# Mutating a nanobody against a Sel1 repeat-containing protein

The target is a Sel1 repeat-containing protein from Pseudoduganella namucuonensis.

Target sequence: MFSVYSIQTANAAQWSTTTGTMYSWEDAYRHCANMRAAGRSDWRLPTALELNDRYKNSMSKPAWNPNGSQIDWLWSISKKDGGPYFLVNVNNGARSWDNNRRAFLTCVSDSTIDPNSWLEDADGAKKIKDWARVVKIIAPEAKKNNPEALVFLGKLTFDGTGVQKNEDEAFKLYMAAAKQGQAIGQLSIAALYELGRGTGKDIKSAIYWYEKAAAQNEPGAADAAARLRNAR

Starting nanobody, numbered sequentially like the target: QVQLVESGGGLVQPGGSLRLSCAASRSPLFFFDMGWYRQAPGKERESVASHYGFLGTDYADSVKGRFTISRDNAKNTVYLQMNSLKPEDTAVYYCTTGLGNRPDGSWGQGTQVTVSS

The two are predicted to dock like this:
């Protein structure tokens, strides 16, 4: 029984100490993104789900709010309906979305509680226009062959946002997602074949991939396939 | 090169609503980040709303909560729903794939929106 055994259980999230300092959302995001502590460089603002989970499953509010009532609302990277960011009350787990305020923060590292946290973190980096950070967040997920990350990186690579524009590489990234059944990846590959971008133009392949996306009810895919069949 | 045609502009009273349409051709719409810009007389062209596909949407602070960008991939069309219109919303509105003033972006001819009592 070694510290390696403890490291395996430390796949549980690490959390920074909450202080009495309040931040705007952007300053809170940057603060956690820039944190280097406990030998880690993957610190971020938590998702609302991660904060609610910590409220439910931690020892109690005293463990992360030692003064009881001094600290109340914590920023998250989760949005309400694509709009304002959720805040979570450390004392009762309630959610708010009043962003015309400053609030407290806690940073999280190496959390597996919310498997989609990297998407919300990348969206936060996009919000502050830190495209290098967007790529830093999504590239490891794409290396793990995550189909959502492959589509995201495919788009950034096609556009040349945060990485060098490369349509051939974007095609490979989209194809890797499409082969796993990712509907947006399938739609994108179909369009790339139709347009001859990142690959040679190939209307038969375009129809094939449009029909795969249509089978998943991806909007516009069935109409695109029909259009190409009728033009032949 | 995608071709863009705006429609739906007109004269409306303060507090009214309009829906602008931008029909795209020669390329599938979902392939582009799309946006609406506007230019009032004597002012620089400014971003109003942007649609980044599955990455979401973004709005100018002056229109947030009142305007909604959306797209219909089956119709190859992007929309701007404008509610609670104000006189300061008076401008020519342009649909574009040239978000961030990208030089390779396509622009429509524009549609006039006039908000006056």
């Amino acid at each position: 029984m070694f510290s390696v055994y403890s490291i395996q259980t430390a796949n549980a999230a690490q959390w920074s100490t909450t202080t009495g300092t309040m931040y705007s959302w952007e300053d809170a995001y940057r603060h956690c993104a820039n944190m280097r502590a406990a030998g880690r460089s993957d610190w971020r603002l938590p998702t609302a789900l991660e904060l609610n989970d910590r409220y439910k499953n931690s020892m109690s509010k005293p463990a992360w709010n030692p003064n009881g009532s001094q600290i109340d609302w914590l920023w998250s990277i989760s949005k309400k309906d694509g709009g304002p960011y959720f805040l979570v009350n450390v004392n009762n787990g309630a959610r708010s979305w009043d962003n015309n305020r400053r609030a407290f923060l806690t940073c999280v590292s190496d959390s597996t509680i919310d498997p989609n946290s990297w998407l919300e973190d990348a969206d936060g980096a996009k919000k502050i226009k830190d495209w290098a950070r967007v790529v830093k967040i999504i590239a490891p997920e794409a290396k793990k062959n995550n189909p959502e990350a492959l589509v995201f990186l495919g788009k950034l690579t096609f556009d040349g946002t945060g990485v060098q524009k490369n349509e051939d590489e974007a095609f490979k990234l989209y194809m890797a997602a499409a082969k796993q059944g990712q509907a947006i990846g399938q739609l994108s590959i179909a369009a790339l074949y139709e347009l001859g971008r990142g690959t040679g133009k190939d209307i038969k392949s375009a129809i094939y991939w449009y029909e795969k996306a249509a089978a998943q009810n991806e909007p516009g895919a069935a109409d695109a396939a029909a259009r190409l069949r009728n033009a032949r | 090169q995608v071709q863009l045609v705006e429609s739906g502009g007109g004269l409306v009273q303060p507090g009214g609503s309009l829906r602008l349409s931008c029909a795209a051709s020669r390329s599938p719409l979902f392939f582009f980040d799309m946006g609406w810009y506007r230019q009032a007389p004597g002012k620089e062209r400014e971003s109003v709303a942007s649609h980044y596909g599955f990455l979401g949407t973004d709005y100018a602070d002056s229109v947030k909560g009142r305007f909604t960008i959306s797209r219909d991939n089956a119709k190859n069309t992007v929309y701007l729903q404008m509610n609670s219109l104000k006189p300061e919303d008076t401008a020519v509105y342009y649909c574009t794939t040239g978000l961030g003033n990208r030089p390779d972006g396509s622009w429509g001819q524009g549609t006039q929106v006039t908000v006056s009592s």

All structures and binding outcomes here are computed by a model, and none is measured in an experiment.

## L to I at position 99

The first variant changes L to I at position 99, in CDR3, where the leucine has no lasting contact with the target. The mutation is predicted to be beneficial, and the variant becomes the parent, the best design so far and the base for further mutations.

I99 makes no lasting contact either, although framework residue N73 now rests against target P219. Any benefit is probably indirect, perhaps through the shape of the loop.

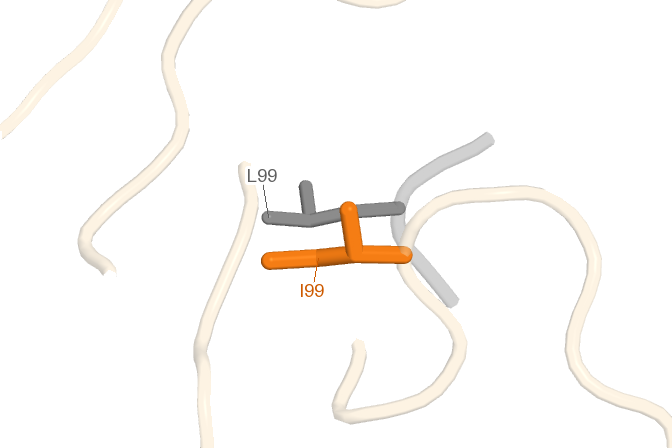
L to I at position 99, with no target residue near enough to draw; close-ups show old side chains in gray, new ones in orange and target residues in blue. Here and below, any dashes link polar atoms that lie close in one sampled model; only those that persist from model to model count as bonds in the text.

## D to R at position 58

In the parent, D58 of CDR2 forms a salt bridge with target K129. With R in its place, predicted affinity falls sharply, so D58 stays.

The model cannot place this variant on the target with confidence. Reversing the charge probably turns an attraction to the lysine into a repulsion.

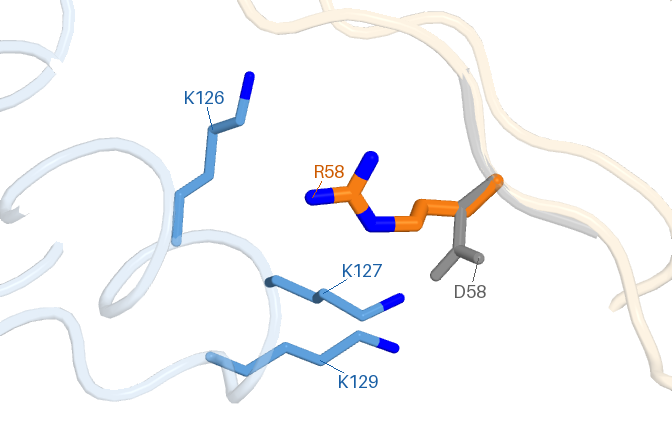
D to R at position 58, overlaid on the parent's pose, with target K126, K127 and K129.

## F to H at position 30

F30, in CDR1, lies against target L187 and Y210. Changing it to H gives what is expected to be a stronger binder, and this becomes the parent.

H30 keeps both contacts and adds a hydrogen bond to Y210, while binder N73 loses touch with P219. Histidine likely suits this spot because it offers both a flat ring for packing and a polar partner for the tyrosine hydroxyl.

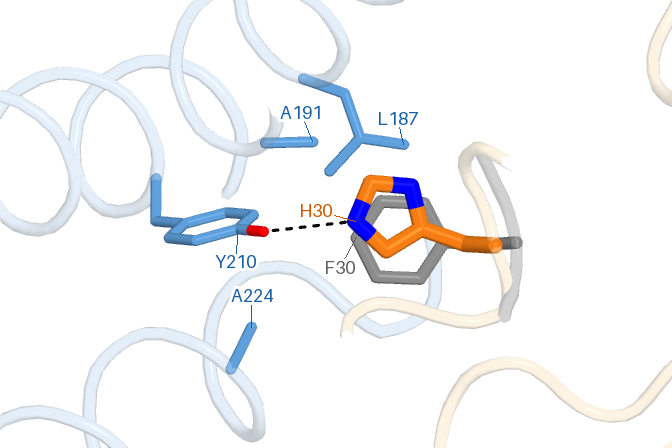
F to H at position 30, with target L187, A191, Y210 and A224.

## F to Y at position 31

The neighbouring F31 nestles among target F158, Y174, S188, A191 and L192. The predicted effect of changing it to Y is strongly negative, and the parent is kept.

No reliable binding mode emerges. Tyrosine adds only a hydroxyl, but this largely nonpolar pocket may lack the room or the hydrogen-bonding partner it needs.

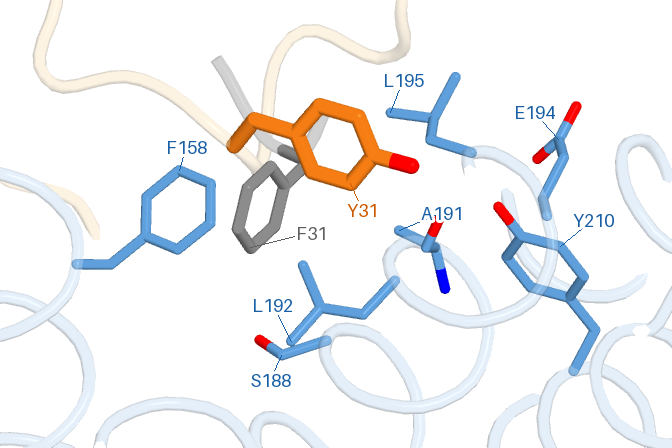
F to Y at position 31, with target F158, S188, A191, L192, E194, L195 and Y210.

## L to E at position 55

L55, in CDR2, has a backbone hydrogen bond to target K126 and packs against K126, F152 and K155. The mutation to E is predicted to be highly deleterious and is dropped.

The modelled complex becomes uncertain. Two nearby lysines might seem to invite an acid, but leucine probably lies along their hydrocarbon stems and the F152 ring, a poor setting for a charge.

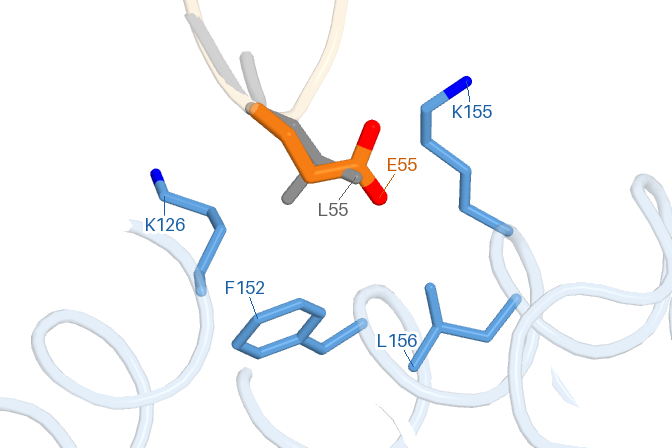
L to E at position 55, overlaid on the parent's pose, with target K126, F152, K155 and L156.

## L to D at position 55

This variant puts the shorter acid, D, in place of the same leucine, beside target K126, F152 and K155. It is expected to be a much weaker binder, so L55 remains.

Again the model finds no convincing placement. Acids of both lengths fare alike, which suggests that the position needs nonpolar packing more than charge pairing.

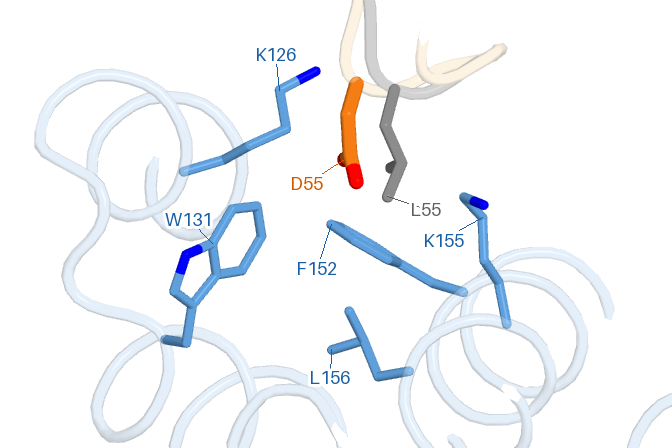
L to D at position 55, overlaid on the parent's pose, with target K126, W131, F152, K155 and L156.

## S to G at position 27 and G to R at position 98

Two mutations arrive together: S to G at position 27 in CDR1, and G to R at position 98 in CDR3. S27 only grazes target R227, and G98 has no persistent target contact. Predicted affinity rises, and both mutations pass into the new parent.

G27 brushes E194 and R227, R98 finds no stable partner on the target, and binder R102 loses a salt bridge with target D159. These contacts do not explain the gain, and neither mutation can be credited alone.

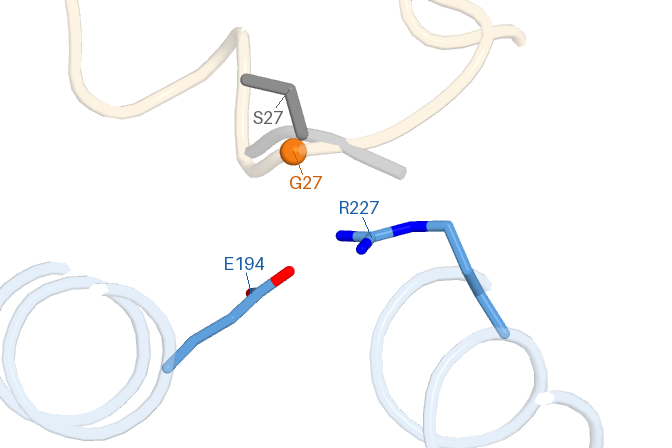
S to G at position 27, with target E194 and R227.

## F to N at position 31

F31 still fills the pocket formed by target F158, Y174, S188, A191 and L192. Replacing it with N makes predicted affinity fall steeply, and the variant is set aside.

Its position on the target is left in doubt. A small polar amide would leave much of the pocket empty. Together with the tyrosine result, this suggests a need for a nonpolar side chain close to phenylalanine in size.

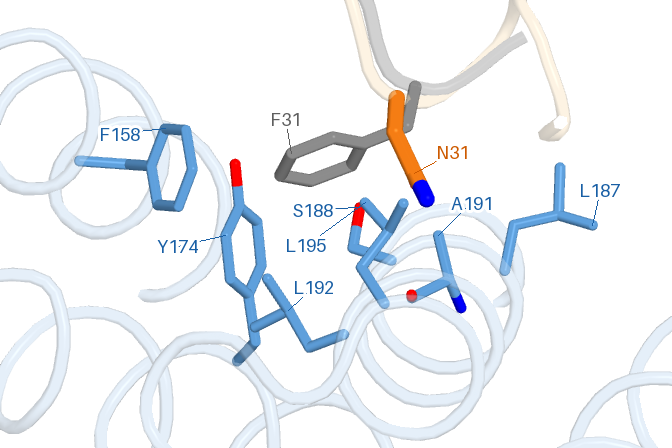
F to N at position 31, overlaid on the parent's pose, with target F158, Y174, L187, S188, A191, L192 and L195.

## H to D at position 30

H30 packs against target L187 and Y210 and hydrogen-bonds to the latter. A change to D is predicted to be strongly deleterious, so the histidine is retained.

D30 only skims L187 and P219. The Y210 interactions disappear, and binder F31 loses contact with target Y174. Polarity alone seems insufficient here, as the ring shared by F and H probably supplies essential packing.

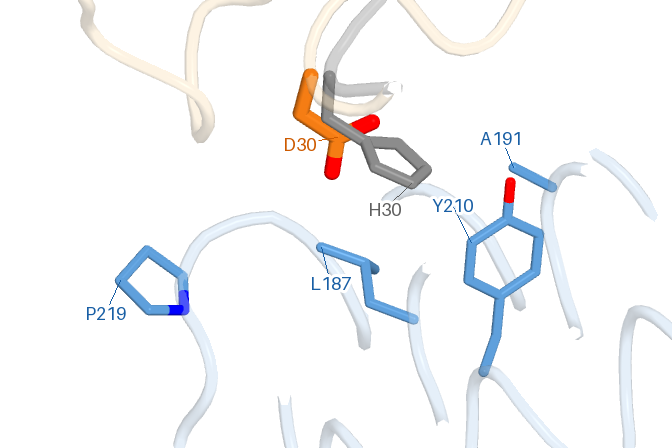
H to D at position 30, with target L187, A191, Y210 and P219.

## G to R at position 27

G27 sits in light contact with target E194 and R227. Changing it to R has a negative predicted effect, and the parent keeps its glycine.

R27 forms no durable target contact, not even a salt bridge with E194. Repulsion from R227 or lost backbone freedom could be responsible, but the contacts do not settle this.

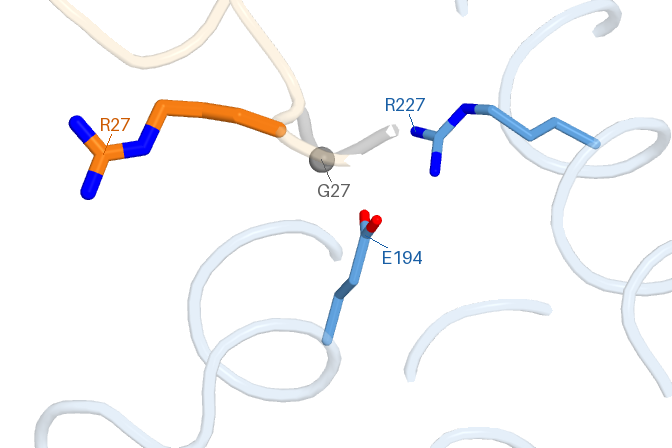
G to R at position 27, with target E194 and R227.

## F to W at position 32

F32, in CDR1, leans on target L195. The mutation to W is predicted to be neutral, leaving the parent unchanged.

W32 holds on to L195 and also reaches F158, while binder F31 loses its contact with Y174. The larger ring appears to fit, but its gain may be offset next door.

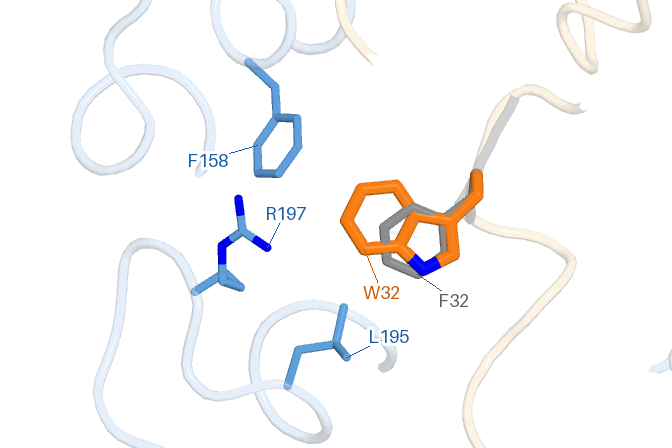
F to W at position 32, with target F158, L195 and R197.

## F to T at position 32

Here T replaces the phenylalanine that covers target L195. The variant is expected to be a far weaker binder and is not carried forward.

The model gives no trustworthy arrangement of the two chains. Threonine is short and partly polar, so either lost reach or its hydroxyl could be the cause.

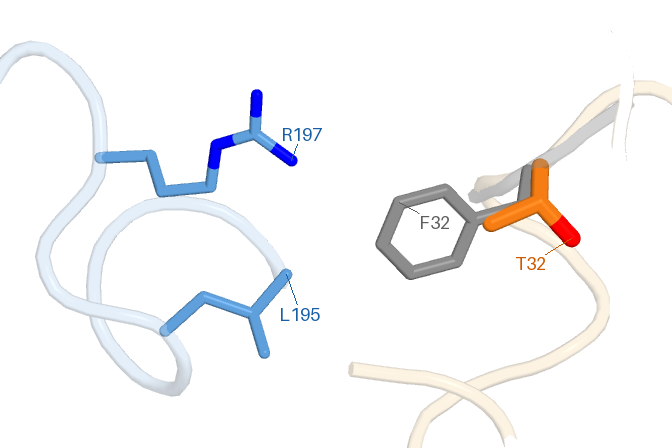
F to T at position 32, with target L195 and R197.

## F to V at position 32

Changing F32 to V offers target L195 a side chain shaped like threonine but wholly nonpolar. Predicted affinity falls a long way, and F32 stays.

V32 makes no sustained contact with the target. Since F and W are tolerated while T and V are not, size or ring shape probably matters more than hydrophobicity alone.

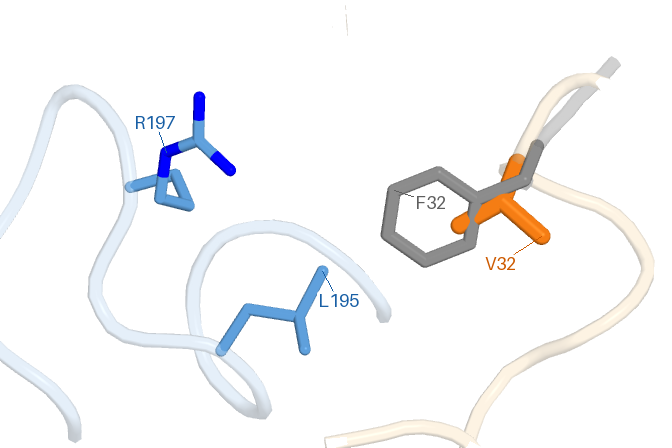
F to V at position 32, with target L195 and R197.

## Y to F at position 52 and F to Y at position 54

This variant makes two changes in CDR2, Y to F at position 52 and F to Y at position 54. Y52 just brushes target K155, while F54 packs against V151, F152, K155 and I184. Predicted affinity is essentially unchanged, and neither mutation is adopted.

F52 keeps the light touch on K155. Y54 retains V151 and I184 but loses F152 and K155. Keeping both rings may be enough, although opposing effects of the two mutations could also cancel.

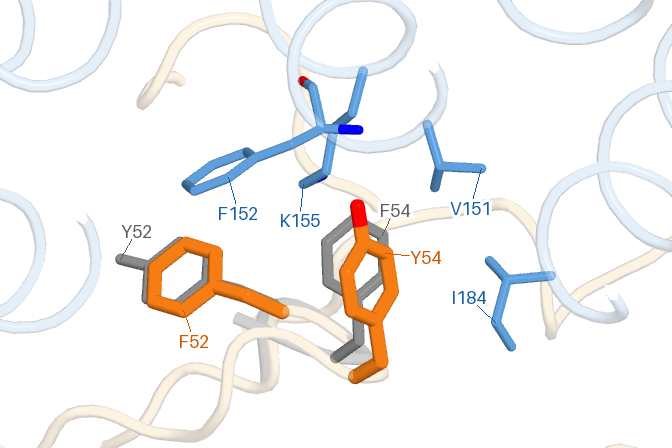
F to Y at position 54 and Y to F at position 52, with target V151, F152, K155 and I184.

## The resulting design

The best design carries four mutations: S to G at position 27, F to H at position 30, G to R at position 98 and L to I at position 99. It is expected to be a much stronger binder than the starting nanobody, and its interface is modelled with confidence.

Final sequence: QVQLVESGGGLVQPGGSLRLSCAASRGPLHFFDMGWYRQAPGKERESVASHYGFLGTDYADSVKGRFTISRDNAKNTVYLQMNSLKPEDTAVYYCTTRIGNRPDGSWGQGTQVTVSS

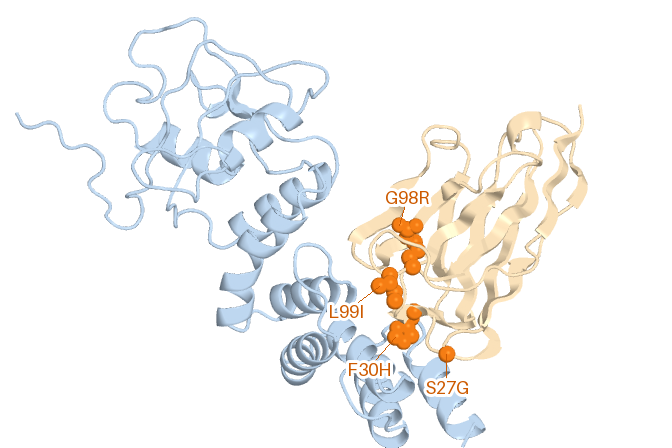
The whole final complex, with the target in pale blue, the binder in pale orange and the side chains that differ from the start as orange spheres.

## What this target wants from a binder

The predictions favor packing CDR1 and CDR2 against the target's helices. In CDR1, they favor H30 to cover L187 and hydrogen-bond to Y210, F31 for the pocket around F158 and L192, and a large aromatic side chain, F or W, at position 32 against L195. Binder P28 adds packing on A191, E194 and L195, though it is never varied.

In CDR2, the modelled interface rests on an aromatic ring at position 54 near V151 and I184, nonpolar L55 against F152 and the lysine stems, and acidic D58 paired with K129. Binder D33, also never varied, pairs with K155 despite lying near the like-charged target D159.

The predictions disfavor acids at positions 30 and 55, Y or N at 31, short side chains at 32, and R at 27 or 58. Above all, they favor preserving the nonpolar packing and adding polarity where it finds a partner without sacrificing that fit.